Q: The target is a bacterial protein of the polymer-forming cytoskeletal family, possibly one domain of it, and the design is a 74-residue minibinder.

Target: MRKIAFLASLLALSAAAAADEIELGAVTVRDGHGSSTGKIESDGTVRSSGGSSIGKIEEDGTVRNGSGSSIGKVQSDGTIRNGSGSSIGKVESDGTLRDSHGSSIGRIESDGTVRNSHGSSSGRFEGYREALRHECAAYLFFFNPLHEED

Starting binder: MSELEKLREELLKAIDSAMLQLIANYHDKENLDPSDKERRKILDKEEKELKKRYKAALKAGKIVQKAIKAEKKQ

Computed backbone of the complex, before any changes:
């Protein structure tokens, strides 16, 4: 028992944890074609499709780039602010994404599907749960705006 | 559903509950009068406990997930 807990503790602290197919608290980000474009790890580390750390979403909503500099924040009410503190958007409790003018620009559905302002599926958070809504919204606003589609 | 899968479900609920309570804690801190140091201390203590619960539930979940994978490989 104690040896297993010790080993699991070491693995939980390691960024090189084995590629388990499903990690609690993590999501795989997929584009509209089903290709993996990134990952949000259970500790908030944001990774590119190549596996490089490109940022982090902290527990208090602070968003950092790959250099560790604060680039924005998701507030507890879903308001999203840039590094200057200006509101750049919001995620509503129902998953609706809004720009700084309050206009709907997309949505994260309860199954993790990302929809653009036209209602078309533009990507997906595989492993999505509602508790991750703020974290996934921060990903869209700061790392890969799937909801803005081309 | 196996007993391990039931435990995984309960740990997921605990993880999500802790995350949502942390969001509420940060909300309370953002609306707190900066001069109310007693309330701030209470909220800081609450945050520490919630982070402990979150990390413990996440760690336990990773152990259970490994055990489920090992069981399915038989």
């Amino acid at each position: 028992m104690r040896k297993i807990a010790f080993l699991a503790s070491l693995l939980a602290l390691s960024a090189a944890a084995a590629a388990d197919e499903i990690e609690l608290g993590a999501v795989t980000v997929r584009d509209g074609h089903g290709s993996s474009t990134g990952k949000i790890e259970s500790d908030g580390t944001v990774r590119s499709s190549g596996g490089s750390s490109i940022g982090k979403i902290e527990e208090d909503g602070t968003v950092r780039n790959g250099s560790g500099s604060s680039i924005g924040k998701v507030q507890s009410d879903g308001t999203i602010r840039n590094g200057s503190g200006s509101s750049i958007g919001k995620v509503e409790s129902d998953g609706t994404l809004r720009d700084s003018h309050g206009s709907s620009i997309g949505r994260i559905e309860s199954d993790g599907t990302v929809r653009n302002s036209h209602g078309s599926s533009s990507g997906r958070f595989e492993g999505y749960r509602e508790a991750l809504r703020h974290e996934c919204a921060a990903y869209l606003f700061f790392f890969n705006p799937l909801h803005e589609e081309d | 559903m196996s007993e391990l899968e039931k435990l995984r479900e309960e740990l997921l609920k605990a993880i999500d509950s802790a995350m949502l309570q942390l969001i509420a804690n940060y909300h309370d801190k953002e609306n707190l009068d900066p001069s109310d140091k007693e309330r701030r201390k209470i909220l800081d203590k609450e945050e520490k406990e919630l982070k402990k619960r979150y990390k413990a539930a996440l760690k336990a979940g990773k152990i259970v997930q490994k055990a489920i994978k090992a069981e399915k490989k038989q």

Where do they meet?

A: The site is mostly loops. The binder's first helix lies against target L24, R129, A131, L132, S76, E59 and D60, while its second reaches target S42 and E23. All structures and binding outcomes here are computed predictions, not laboratory measurements.

Q: What does Y26F do in the first helix?

A: Its predicted effect is negative. Tyrosine rests against target E59 and D60, whereas phenylalanine, lacking the hydroxyl, keeps only D60 in a shifted pose. The starting design remains the current lead.

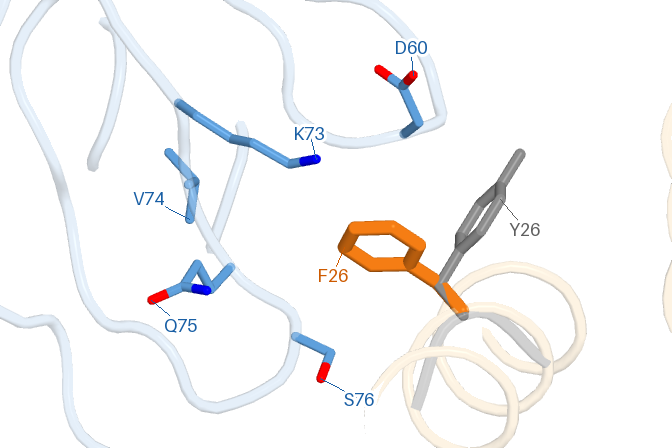
Y26F near target D60, Q75 and S76, with the old side chain gray, the new one orange and target residues blue. Dashes in these pictures mark polar contacts in a single prediction; a bond that most other predictions lack is treated as absent in the text.

Q: And M19K+Y26F, both in that helix?

A: Predicted binding is improved, making this candidate the current lead. M19 touches target A131 and L132; lysine keeps A131 and forms a salt bridge with target E135. The pose shifts, F26 meets target E59 and D60, and binder K51 and Q65 reach target E59 and L24, respectively. Since Y26F alone is unfavorable, the gain appears to depend on lysine.

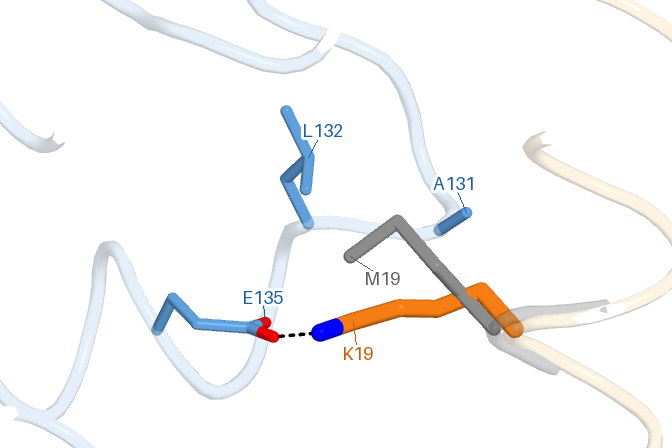
M19K beside target A131, L132 and E135.

Q: How does L12V+L58E fare, with one substitution in each helix?

A: It is inferior by the score. Valine still touches target L24 and R129, and glutamate adds a hydrogen bond to target S42, but binder Q65 loses target L24. Either a smaller hydrophobic group or an added charge could be responsible.

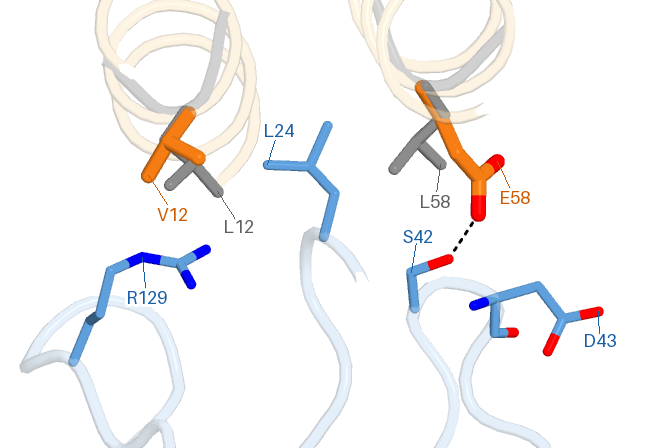
L12V+L58E with target L24, S42, D43 and R129.

Q: What about A60L+G61F in the second helix?

A: The pair is predicted to be very damaging. Position 60 makes no stable contact either way. G61 only grazes target L24, while phenylalanine presses on target L24 and G25. Binder L12 and I15 both lose target L24, suggesting that the ring displaces the first helix.

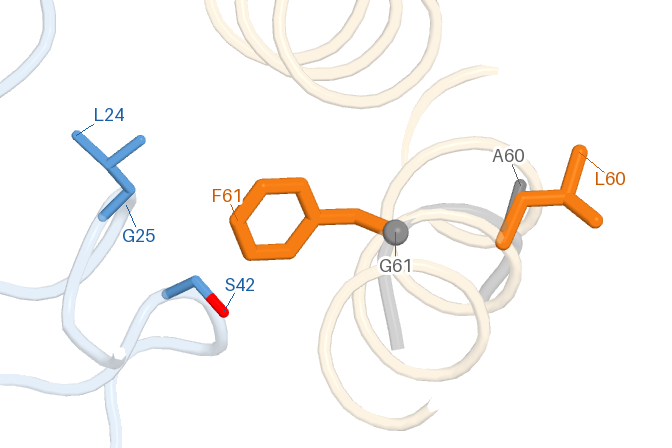
A60L+G61F near target L24, G25 and S42.

Q: And E3D+G61D, across the two helices?

A: Predicted binding is sharply reduced. Neither residue at position 3 engages the target. D61 lies against target L24, which binder Q65 loses. A carboxylate beside a hydrophobic side chain is plausibly costly, though this candidate does not isolate it.

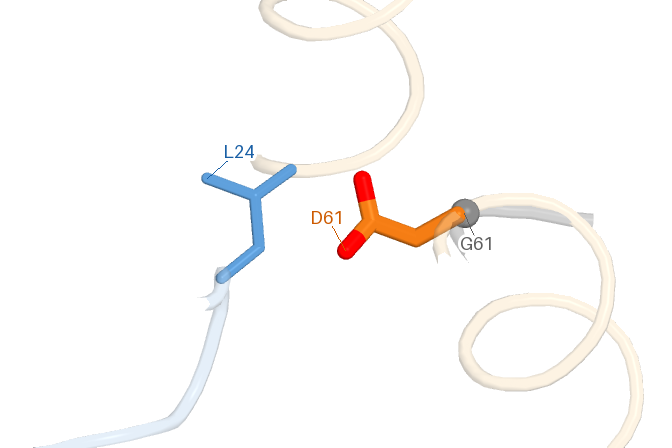
G61D beside target L24.

Q: What follows from D16Y in the first helix?

A: The predicted effect is strongly negative. Aspartate forms a salt bridge with target R129. Tyrosine gains a hydrogen bond to the backbone of target G25 but gives up that charge pair, and binder L12, K19 and I23 each lose a contact. The ring's new interactions apparently cannot compensate.

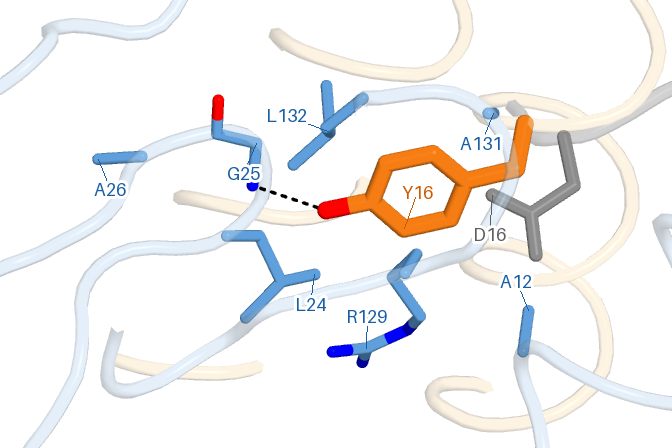
D16Y among target G25, R129, A131 and L132.

Q: How about K19N, one turn along?

A: This is predicted to be very harmful. Lysine touches target A131 and pairs with target E135, which short, neutral asparagine cannot do by charge. That is a likely cause, but the candidate's pose is too uncertain to read contacts from.

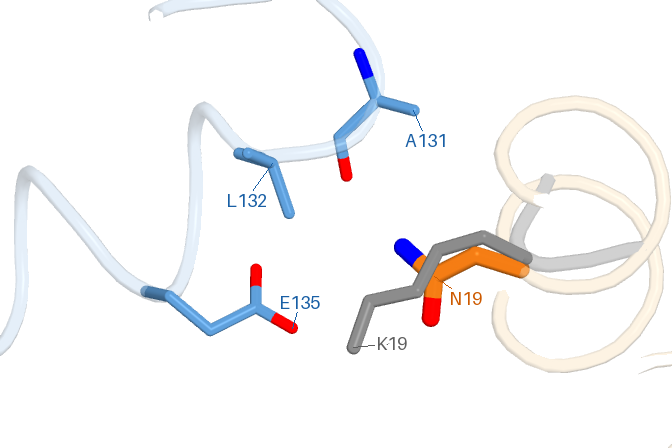
K19N overlaid on the earlier pose, near target A131, L132 and E135.

Q: What happens with K62R+I63V in the second helix?

A: Predicted binding is essentially unchanged. In the current lead, neither position holds a stable contact. Arginine reaches target E23 without evident benefit, and valine stays unengaged. Neither is carried forward.

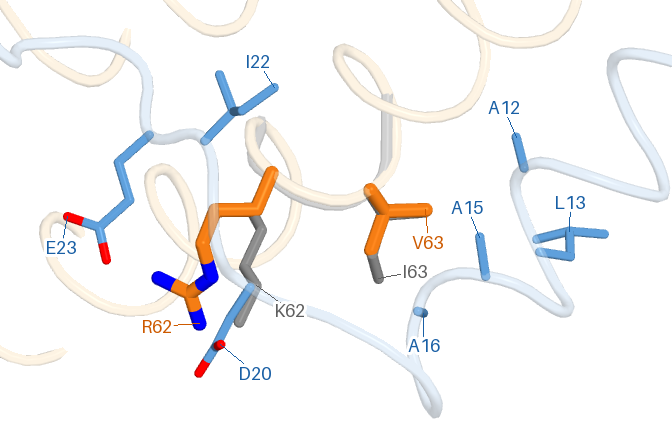
K62R+I63V with target residues including D20, I22 and E23.

Q: And E30T in the first helix?

A: It is predicted to be harmful. Glutamate hydrogen bonds to both the backbone and side chain of target S76. Threonine makes neither bond, probably because it is too short.

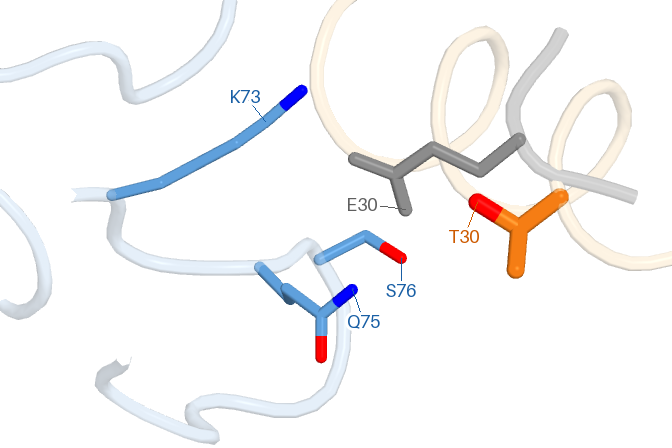
E30T near target K73, Q75 and S76.

Q: Where does I23V+K59I land, with a change in each helix?

A: By the score, it is inferior to the current lead. Valine keeps isoleucine's contact with target S76, and binder position 59 has no lasting contact before or after. The pose shifts, but the contacts do not explain the decline.

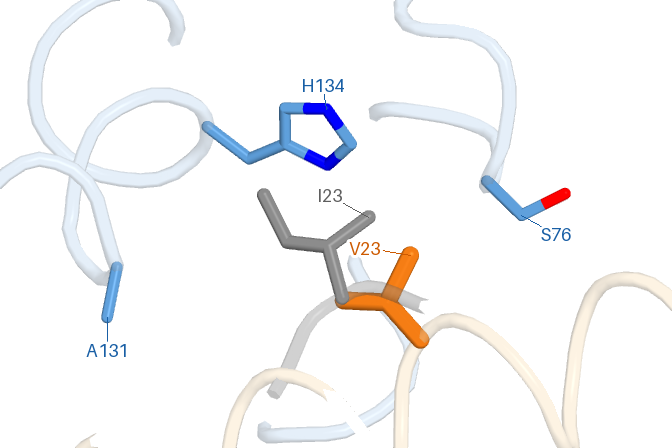
I23V beside target S76, A131 and H134.

Q: What does L58I do in the second helix?

A: It is predicted to be advantageous and joins the current lead. Both isomers rest on target S42, but the pose adjusts so that binder I23 gains target H134 while K19 leaves target A131. Branching nearer the backbone may seat the helices better.

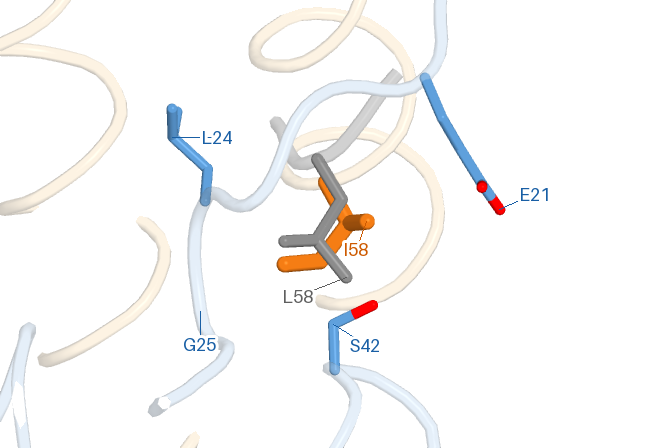
L58I with target E21, L24, G25 and S42.

Q: Back in the first helix, what about E30L?

A: Predicted binding is greatly reduced. Glutamate lies against target Q75 and S76 and hydrogen bonds to the latter. Leucine merely brushes them, and its side chain cannot hydrogen bond, which likely suits this polar patch poorly. Binder I23 also loses target H134.

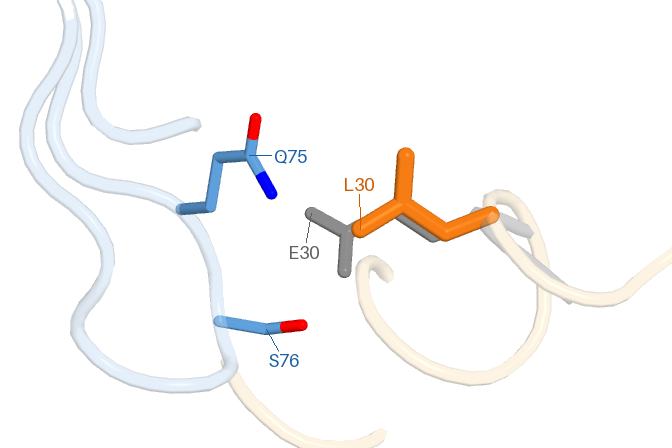
E30L beside target Q75 and S76.

Q: And L4I+E30Y, in the same helix?

A: The predicted effect is negative. Position 4 stays out of steady contact. Tyrosine only skims target Q75, and both the bonds to target S76 and binder I23's contact with target H134 disappear. Its hydroxyl seems no replacement for the carboxylate, although L4I could contribute.

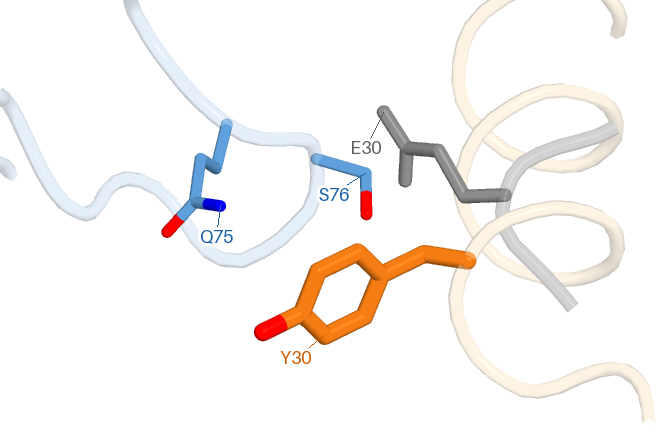
E30Y beside target Q75 and S76.

Q: What comes of L7F, early in that helix?

A: It is predicted to be harmless, with no gain, and is not kept. Leucine scarcely reaches target F6 and phenylalanine finds no stable partner, consistent with a peripheral position.

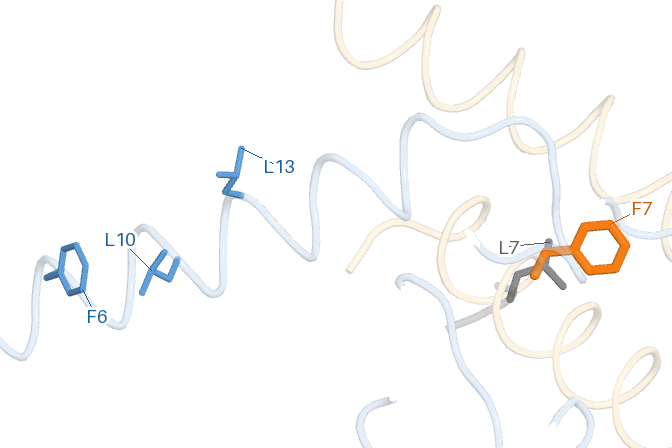
L7F near target F6, L10 and L13.

Q: How does E30D+K66F compare, spanning both helices?

A: This candidate is predicted to be damaging. Aspartate keeps the charge but, one carbon shorter, loses the hydrogen bonds to target S76. Binder position 66 trades target E21 for L13, and binder I23 loses target H134. Lost bonding fits the other substitutions at position 30, but K66F may share the blame.

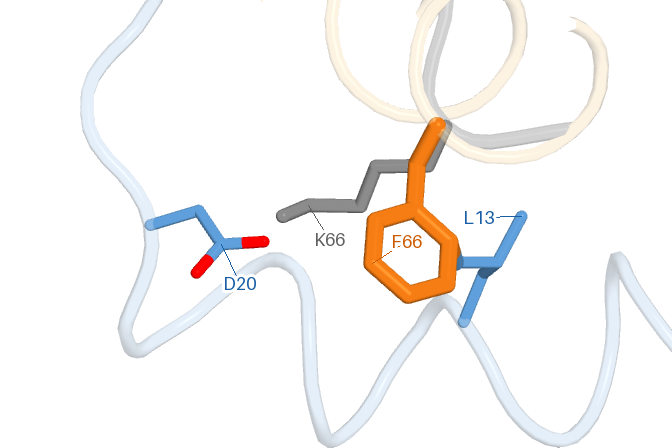
K66F near target L13 and D20.

Q: And E10K+G61Y, again one in each helix?

A: It is far inferior by the score, and no reliable pose emerges. In the current lead, E10 has no stable contact and G61 sits just at target L24. Every candidate replacing this glycine fares badly, suggesting little room there, although each carries a second substitution.

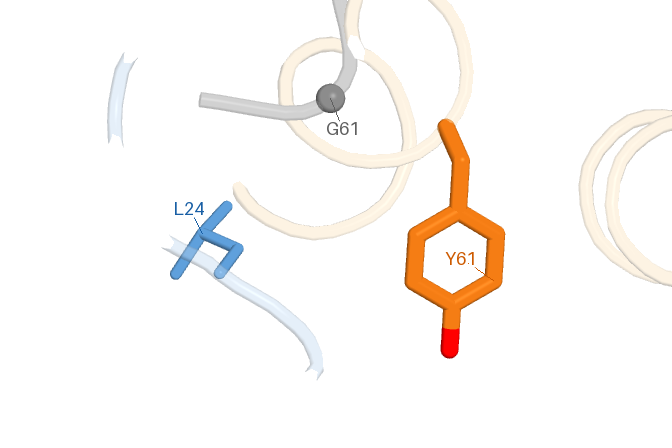
G61Y with target L24.

Q: What is the effect of Y54R in the second helix?

A: It is predicted to be helpful and enters the current lead. Arginine preserves tyrosine's hydrogen bond to the backbone of target S42 and adds packing and a salt bridge with target E59, which binder L22 now also touches. A long, positive hydrogen bond donor seems able to serve both loops.

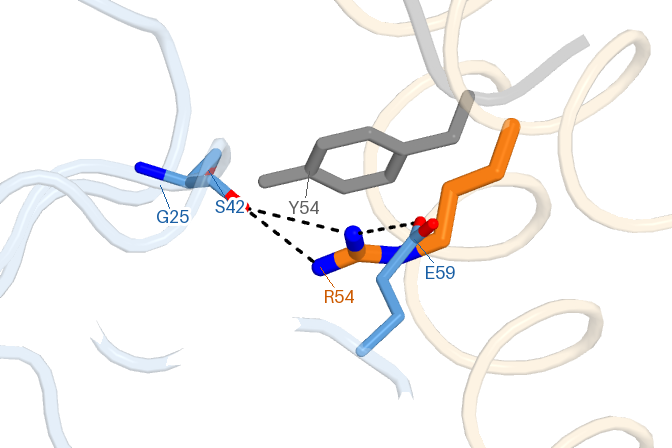
Y54R with target G25, S42 and E59.

Q: What about D28E in the first helix?

A: It is predicted to be tolerated, about level with the current lead, and is not adopted. Neither acid holds a target contact. Binder H27 gains a hydrogen bond to target S76 as the pose shifts, with no clear benefit.

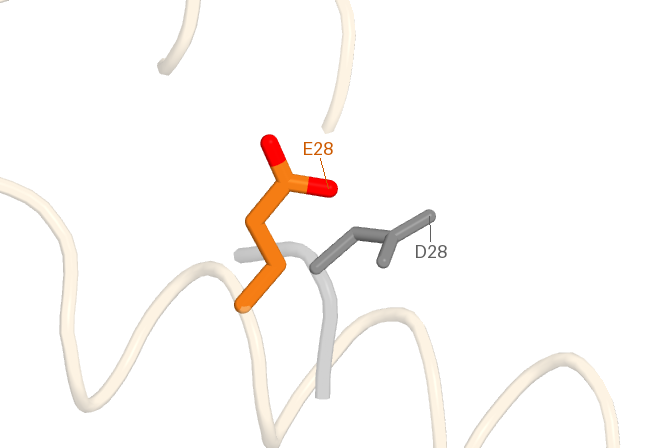
D28E, with no target residue close enough to be drawn.

Q: Which design is best overall?

A: The candidate carrying M19K+Y26F+Y54R+L58I, which is far superior to the start by the score and has a confidently predicted interface.

Final binder: MSELEKLREELLKAIDSAKLQLIANFHDKENLDPSDKERRKILDKEEKELKKRRKAAIKAGKIVQKAIKAEKKQ

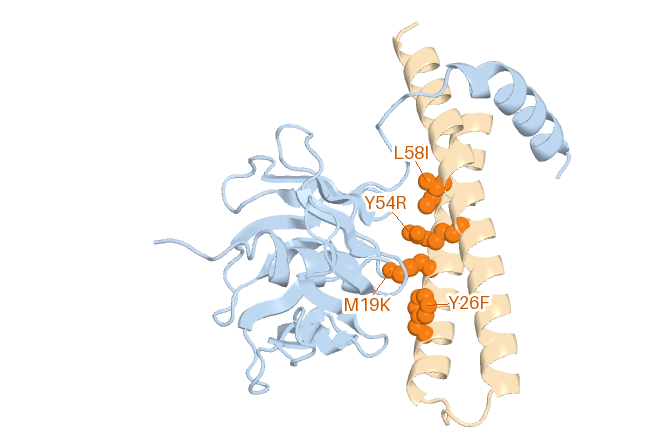
The final complex, with the target pale blue, the binder pale orange and side chains that differ from the start as orange spheres.

Q: So what does this target want from a binder?

A: The predictions favor complementary charges: binder D16 against target R129, K19 against target E135, and R54 against target E59. Binder K62 pairs with target E23, though arginine appears tolerated there. At position 30 they favor glutamate, whose length and carboxylate seem suited to target S76.

Around these polar anchors, binder R8 and L12 cover target L24, L20 meets target A131, and L22, F26 and K51 gather at target E59. Hydrophobic I23 rests on target S76 and H134, and isoleucine is preferred to leucine at binder position 58, against target S42.

The predictions argue against removing the charge at binder positions 16 or 19, replacing E30 and, less certainly, putting bulk or charge in place of G61. They tend not to reward new contacts that come at the cost of established ones.